Student: The target is a PadR family transcriptional regulator from Geminicoccus harenae.

Target sequence: MSIRPGGLSWSVLMAVHKRRGNAYGVTIREEVSAQSRREPSFGAIYTTLQRLEDDGLLTSREGDPTPERGGRAKRLYELTAPGLRALQEASAGLQSQLEGFAVAGGRAG

Starting nanobody: QVQLVESGGGLVQAGGSLRLSCAASRSISSFFSMGWYRQAPGKQRELVADILNNGFINYADSVKGRFTIARDNAKNTAYLQMNSLKPEDTAVYYCNAVLVSEGVEYLWGQGTQVTVSS

The predicted pose of the binder on its target:
């Protein structure tokens, strides 16, 4: 199962990875918007989250209510093993497109 | 059972530097990712930096240009070089590793305190 490097699905998976422990619609949209000049609608974010979960790349659970959300619970998302592998494969493709830079880290040493 | 042991925290004045280390009890070459999260009092834990096993690196916007993550597979250790420290960098810093097999396993260190005074 592959995803388009730099596309909305990739951006959502990366946002869930970066916001681990607090990845829900609001924070995922914030992270996706910060990564690009695009501001996808909440509808686009939720549709993408649903598709990624249906495809087995994400799981979700109901989190604890917080005062900031008027006491309403938030749905927290996490990457599955297939989701992490898809993110990795797409990130390698994106990195190739970004001028072939040698990326720090990963070096045996 | 894999363990992560952090070191290198402490008290430093603004503008100073610290280097955090995270030693793993086994080879890190197979880890999906290693990185650092931080949590300040009253705030949620946030990503500072991580590096995926394919070399892709993420930094929080607030630390770009000041912090550098690196890993040394021969020593099974990840490092976070923190330069130009600011009081807002004050937090407990947690090493994190992600292992992927049939499922996903998240490993966390116990945390090391970093305090930046003005």
């Amino acid at each position: 199962m592959s995803i388009r490097p730099g596309g909305l699905s990739w951006s959502v998976l990366m946002a869930v990875h970066k916001r681990r422990g607090n990845a829900y619609g609001v924070t995922i949209r914030e992270e996706v918007s910060a990564q690009s000049r695009r501001e996808p609608s909440f509808g686009a974010i939720y549709t993408t989250l649903q598709r990624l979960e249906d495809d087995g790349l994400l799981t979700s659970r109901e989190g604890d209510p917080t005062p900031e959300r008027g006491g309403r619970a938030k749905r927290l998302y996490e990457l599955t093993a297939p989701g992490l592998r898809a993110l990795q494969e797409a990130s390698a493709g994106l990195q190739s497109q970004l001028e072939g830079f040698a990326v720090a880290g990963g070096r045996a040493g | 059972q894999v363990q992560l042991v952090e070191s290198g925290g402490g008290l430093v004045q603004a503008g100073g530097s610290l280097r955090l280390s995270c030693a793993a009890s086994r080879s890190i070459s197979s880890f999906f990712s290693m990185g650092w999260y931080r949590q300040a009092p009253g705030k949620q834990r946030e990503l500072v930096a991580d590096i995926l096993n394919n070399g892709f690196i993420n930094y929080a916007d607030s630390v770009k240009g000041r912090f550098t993550i690196a890993r040394d597979n021969a020593k099974n250790t990840a490092y976070l070089q923190m330069n130009s420290l600011k009081p807002e960098d004050t937090a407990v810093y947690y090493c994190n590793a992600v292992l992927v097999s049939e499922g996903v396993e998240y490993l966390w260190g116990q945390g090391t305190q970093v305090t930046v005074s003005s």

Tutor: None of these binders has been made or assayed, so every structure and binding effect is a prediction.

Student: Numbering each chain sequentially, is predicted binding up, down or flat after the nanobody mutation S101H?

Tutor: Flat. This CDR3 residue hydrogen-bonds to the target's R85 through its backbone, and histidine keeps that bond. The side chain probably matters little, and serine stays.

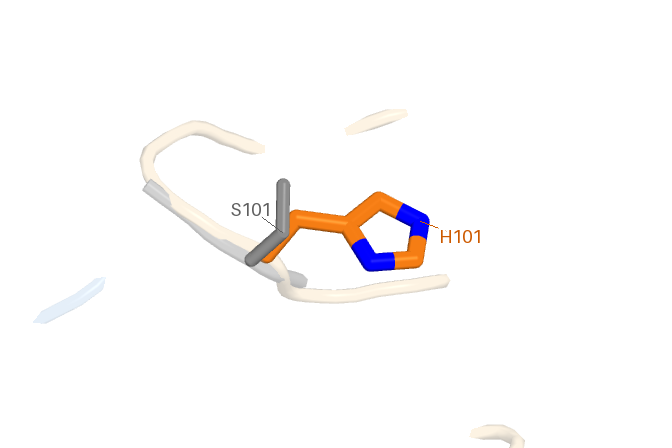
S101H, with the old side chain gray and the new one orange; target residues are blue in close-ups, but none is near enough to appear here. Dashes in these pictures mark polar contacts in a single prediction; a bond that most other predictions lack is treated as absent in the text.

Student: Does G55I leave binding unchanged?

Tutor: No, predicted binding goes down. In CDR2, glycine only grazes the target's Q95, while isoleucine packs against it. But the binder's Y37 stops packing on the target's R20, N96 loses its hydrogen bond to R20, and N54 loses its bond to the target's Q88 backbone. A branched residue may strain a loop that suits glycine, so G55 stays.

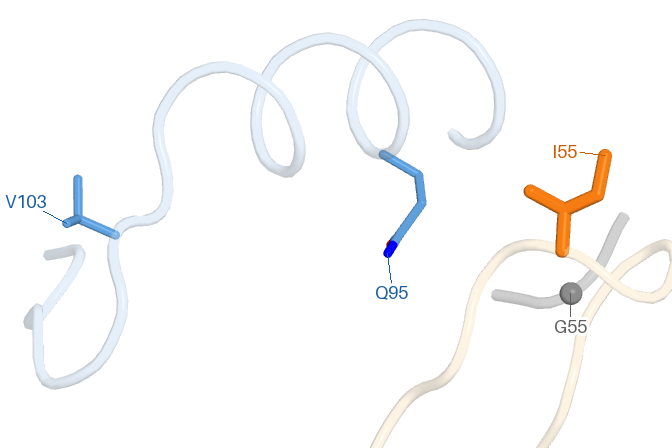
G55I with the target's Q95 and V103.

Student: Is N54Y deleterious to binding?

Tutor: No, it is predicted to be advantageous. This CDR2 asparagine packs on the target's Q88 and hydrogen-bonds to its backbone. Tyrosine gives up the bond, keeps the packing and also reaches the target's A92. A broad ring lying along the helix plausibly outweighs the lost bond. N54Y enters the working design.

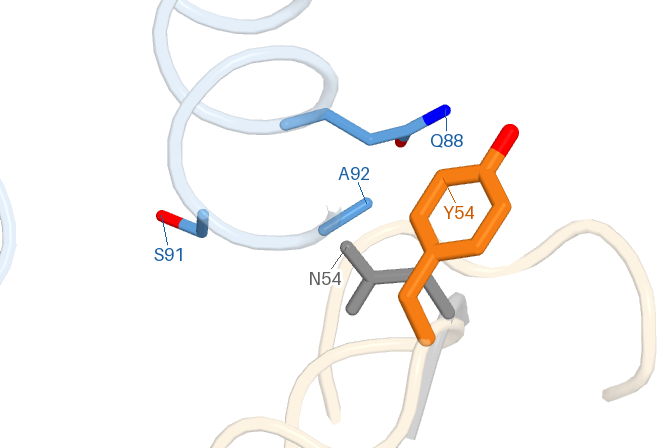
N54Y with the target's Q88, S91 and A92.

Student: Would N58I be considered an affinity-maturing change?

Tutor: No, it erodes predicted affinity. N58, in CDR2, rests against the target's K18, and isoleucine adds the target's M14. The binder's D50 also gains a salt bridge with the target's R20, but its Y37 loses the hydrogen bond it now makes to the target's H17 backbone. The added contacts may come at the price of a poorer overall fit. N58 stays.

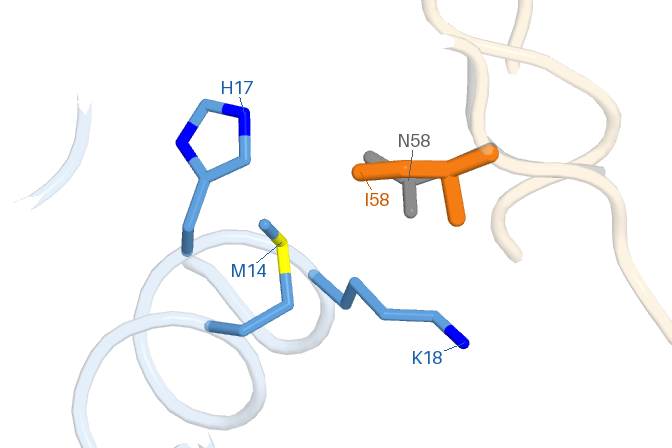
N58I with the target's M14, H17 and K18.

Student: Is F32H better, worse or a tie?

Tutor: A predicted tie. This CDR1 phenylalanine packs against the target's H17, L84, L87 and Q88. Histidine keeps L84 and Q88 and adds a hydrogen bond from its backbone to Q88. In CDR3, V100 leaves the target's L84 and S101 loses its bond to R85. The new bond may offset those losses, but without a gain the working design keeps F32.

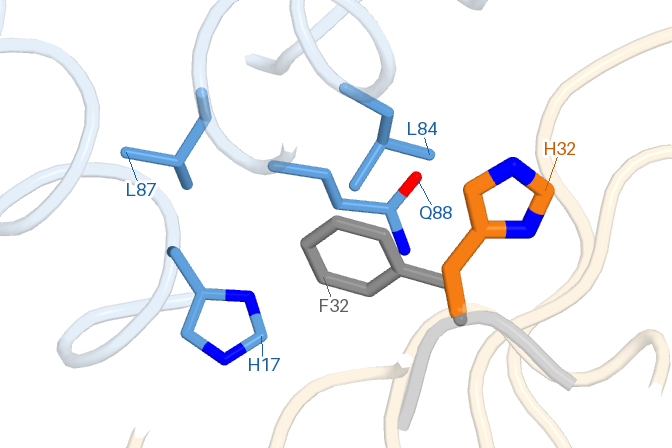
F32H with the target's H17, L84, L87 and Q88.

Student: What's the likely effect of L52W?

Tutor: Likely no real change. Leucine, in CDR2, only skims the target's M14, H17 and S91. Tryptophan packs against those and against L87 and Q88, but the binder's F56 comes away from the target's W10 and L94. The larger ring seems to gain contact at its neighbor's expense, and it isn't adopted.

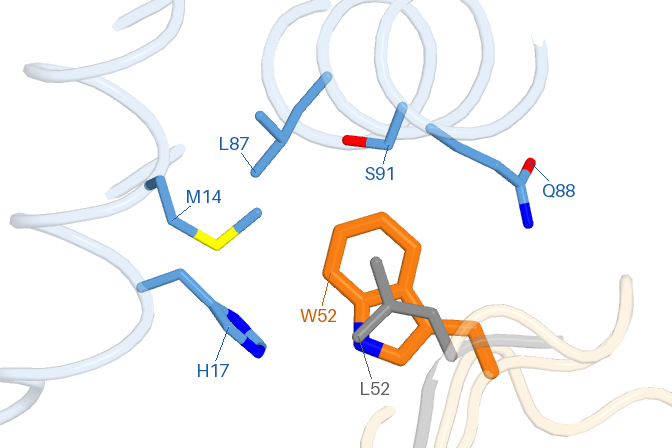
L52W with the target's M14, H17, L87, Q88 and S91.

Student: Up, down or flat after N53G?

Tutor: Flat, by prediction. In the working design this CDR2 asparagine only brushes the target's Q88, and glycine makes no lasting contact. There was apparently little to lose, and N53 remains.

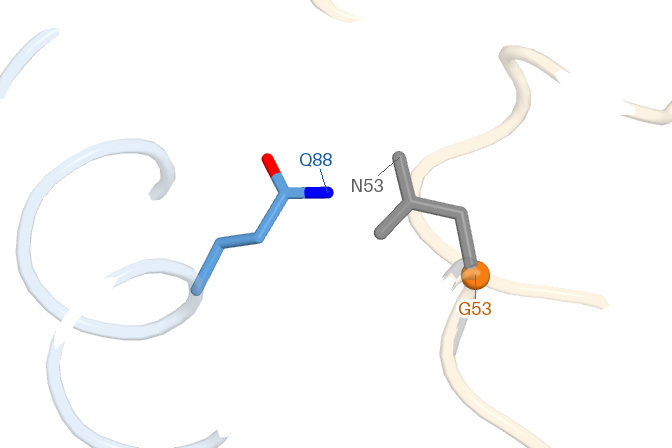
N53G with the target's Q88.

Student: Does N96Y leave binding unchanged?

Tutor: No, computed binding goes down. N96, at the base of CDR3, hydrogen-bonds to the target's R20. Tyrosine loses that bond and makes only glancing contact with R20 and H17. The ring may fit poorly where a compact polar group sat, so asparagine stays.

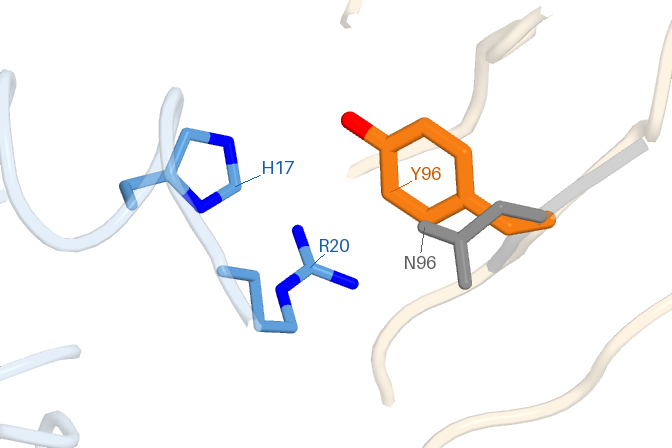
N96Y with the target's H17 and R20.

Student: Is N58S deleterious?

Tutor: Yes, strongly so in the predictions. Asparagine packs against the target's K18, which the shorter serine hardly reaches. Since isoleucine also fared worse, neither polarity nor packing alone seems enough, and asparagine may offer a useful combination of reach, shape and polarity. It stays.

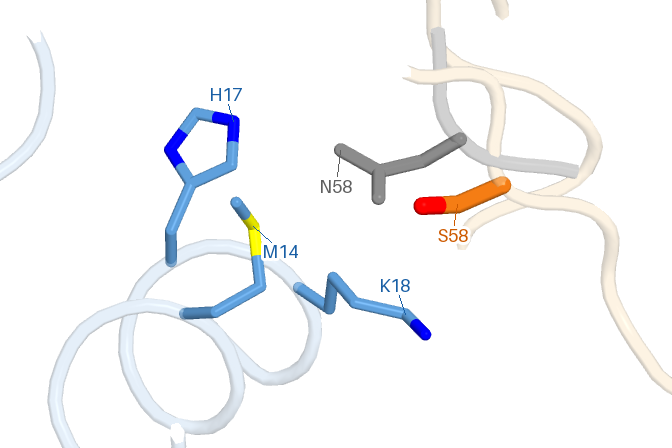
N58S with the target's M14, H17 and K18.

Student: Would E102V mature affinity?

Tutor: No, predicted affinity stays flat. Glutamate and valine at this CDR3 position both make only marginal contact with the target's A81. Replacing a charge with a hydrophobic group probably means little this far out on the rim. E102 remains.

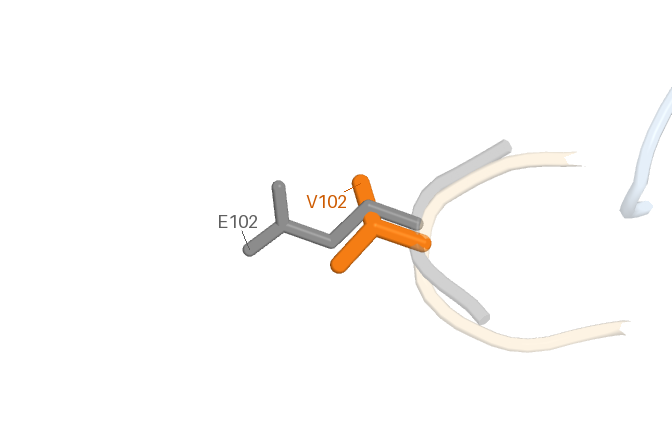
E102V, with no target residue near enough to be drawn.

Student: How would you tag D50Y: better, worse or tie?

Tutor: Worse, by a large predicted margin. D50, in CDR2, hydrogen-bonds to the target's H17. With tyrosine, the binder can't be placed reliably on the target, so there are no new contacts to interpret. Losing the carboxylate, adding bulk or both could be responsible. D50 stays.

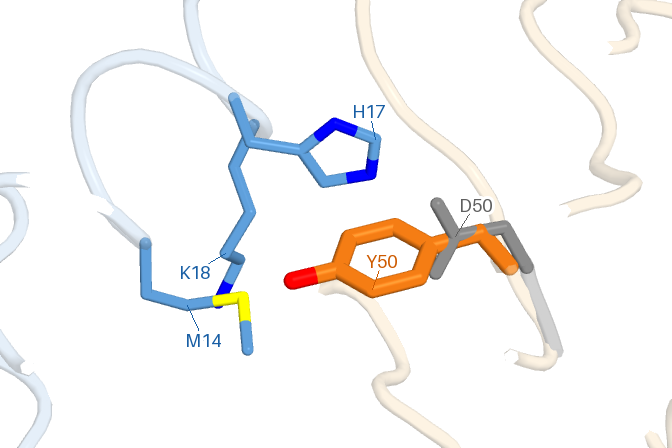
D50Y laid onto the earlier design's pose, with the target's M14, H17 and K18.

Student: What's the likely effect of N53Q?

Tutor: Likely a gain in binding. Glutamine keeps the amide and extends it by a methylene, yet like asparagine it only brushes the target's Q88. The contacts don't explain the improvement. The working design now carries N53Q/N54Y.

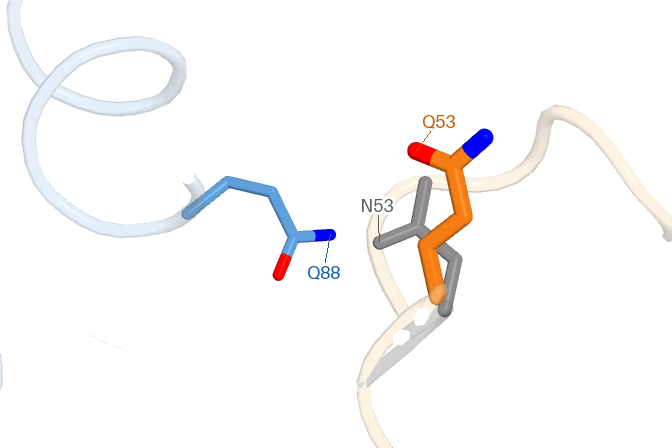
N53Q with the target's Q88.

Student: Is binding up, down or flat after Y106T?

Tutor: Up, in the predictions. This CDR3 tyrosine packs against the target's R20, while threonine scarcely touches it. Less contact doesn't itself explain a gain, though a smaller side chain might let the rest of the binder settle more comfortably. The working design becomes N53Q/N54Y/Y106T.

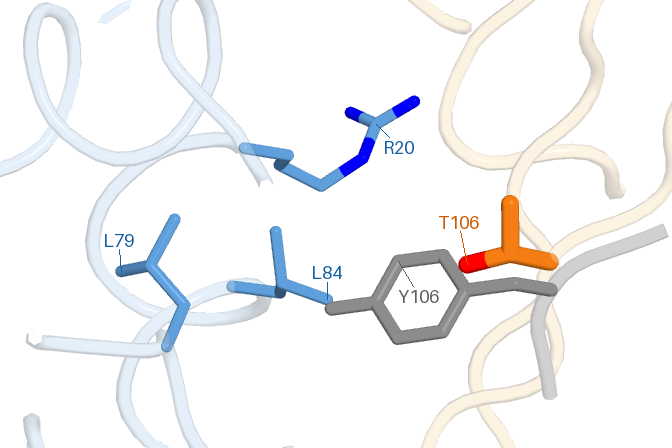
Y106T with the target's R20, L79 and L84.

Student: On this new background, does L52W leave binding unchanged?

Tutor: Yes, predicted binding is about the same. Tryptophan again turns light contact into packing, against the target's M14, H17, L87, Q88 and S91. This time the binder's F32 loses the target's L87, Y54 loses A92, and F56 loses W10. The aromatic residues appear to compete for limited room, and leucine stays.

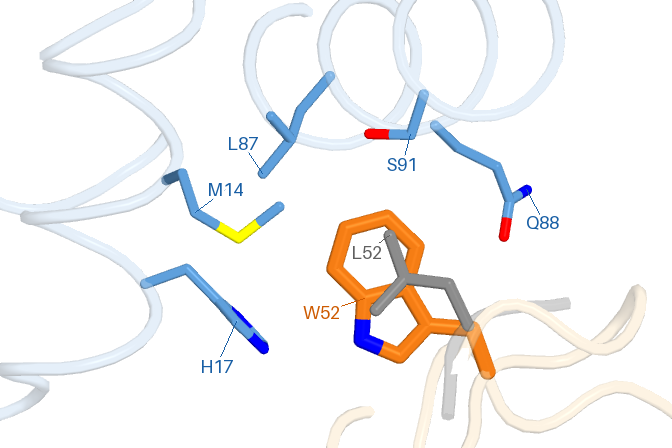
L52W on the updated design, with the target's M14, H17, L87, Q88 and S91.

Student: Is L52A deleterious?

Tutor: Yes, it is predicted to be severely deleterious. Leucine only lightly touches the target's M14, H17, Q88 and S91, yet with alanine no trustworthy binding pose emerges. Since tryptophan is tolerated, the position seems to need hydrophobic bulk, perhaps to fill space or support the surrounding rings. Light contact doesn't make a residue expendable, and L52 stays.

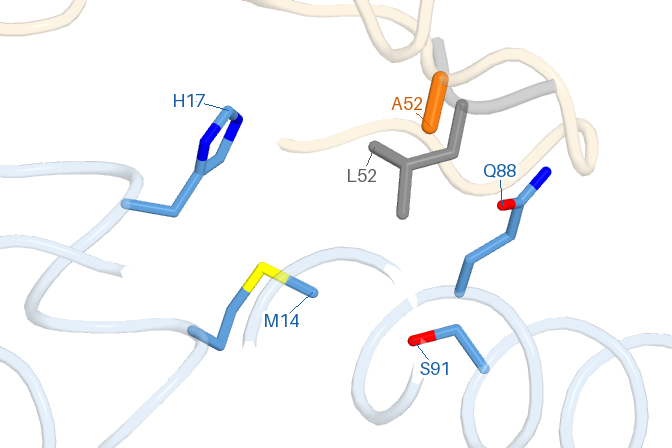
L52A with the target's M14, H17, Q88 and S91.

Student: Would F56G count as affinity-maturing?

Tutor: No, it sharply erodes predicted affinity. This CDR2 phenylalanine lies against the target's W10, M14, S91 and L94, a largely hydrophobic patch on its helices. Glycine holds none of them. The binder's L52 now packs on M14, but its Y37 loses the bond to the target's H17 backbone. The ring probably serves as an anchor, and it stays.

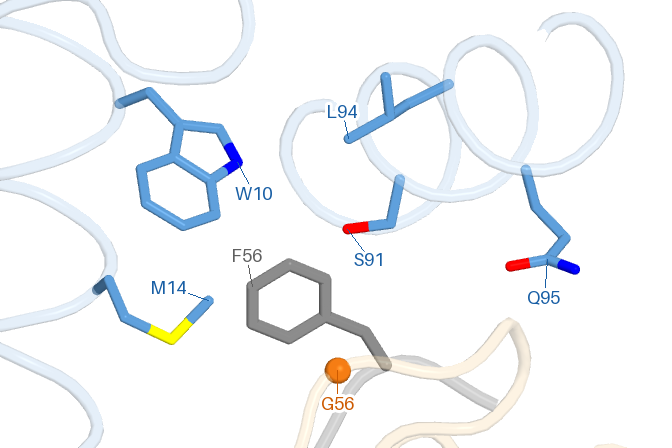
F56G with the target's W10, M14, S91, L94 and Q95.

Student: With the current working design, is N96Y better, worse or a tie?

Tutor: Worse, and now the predicted loss is large. Here N96 only grazes the target's R20, and tyrosine only grazes H17. With no steady hydrogen bond to lose, that bond can't be the whole explanation. Poor accommodation of the ring would fit both backgrounds, though the contacts don't establish it. N96 stays.

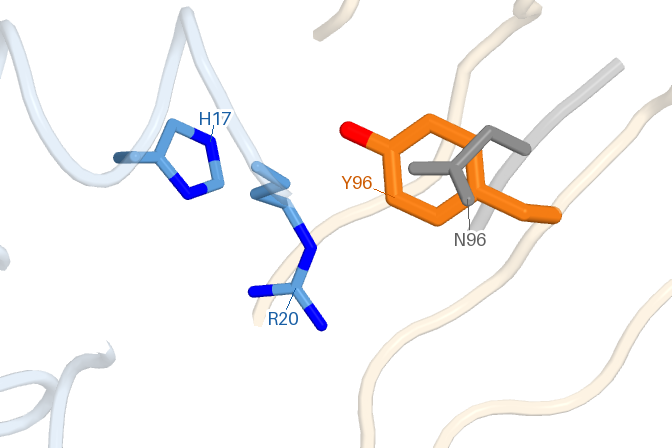
N96Y on the updated design, with the target's H17 and R20.

Student: What's the likely effect of F56Q?

Tutor: Likely a large loss in binding. Glutamine still packs on the target's W10 and forms a hydrogen bond to S91, but it gives up phenylalanine's packing on M14, S91 and L94. Together with glycine, this suggests the patch needs a broad nonpolar surface that a hydrogen bond can't replace. F56 stays.

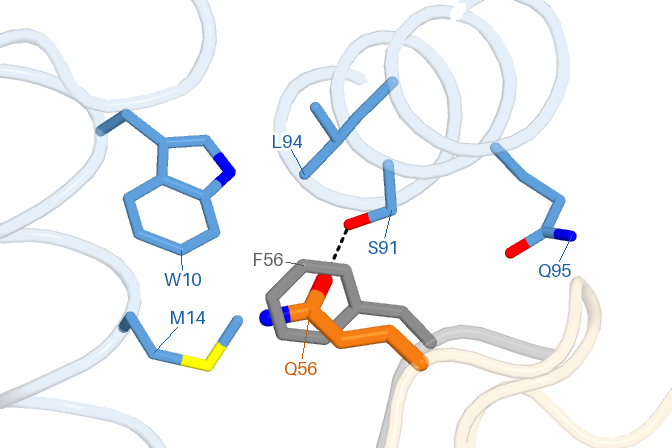
F56Q with the target's W10, M14, S91, L94 and Q95.

Student: Which design comes out best overall?

Tutor: The one carrying N53Q/N54Y/Y106T. It is predicted to bind far better than the starting nanobody, with a confidently modelled interface.

Final sequence: QVQLVESGGGLVQAGGSLRLSCAASRSISSFFSMGWYRQAPGKQRELVADILQYGFINYADSVKGRFTIARDNAKNTAYLQMNSLKPEDTAVYYCNAVLVSEGVETLWGQGTQVTVSS

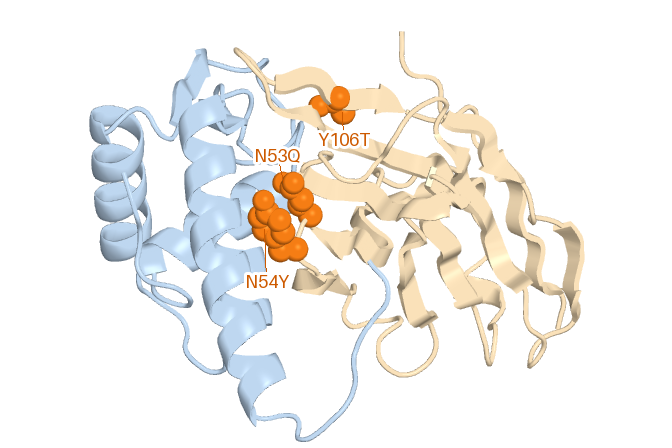
The whole final complex, with the target pale blue, the binder pale orange and the side chains that differ from the start as orange spheres.

Student: So what does this target want from a binder?

Tutor: The predictions favor nonpolar and aromatic cover for its helices, much of it from CDR2. The binder's F56 covers the target's W10, M14, S91 and L94, Y54 lies on Q88 and A92, and position 52 needs bulk, with leucine sufficient. F32 packs on the target's H17, L84, L87 and Q88, although histidine does about as well.

Around the target's H17 and K18, they favor compact polar residues: the binder's D50 bonds to H17, and N58 rests on K18. Framework residues Y37 and L47 also contact this area, while CDR3's V100 and V104 cover the target's A81 and L84. Those framework residues and valines were never varied, so their preferences are unknown. The binder's 101 holds the target's R85 through its backbone and, like 102, tolerated the substitution tried. Glutamine at 53 and threonine at 106 are favored for reasons the contacts leave open.

The predictions argue against tyrosine at 50 or 96, isoleucine in place of G55, isoleucine or serine at 58, alanine at 52, and giving up the ring at 56. Extra contact at one position is worth little when it disturbs the fit elsewhere.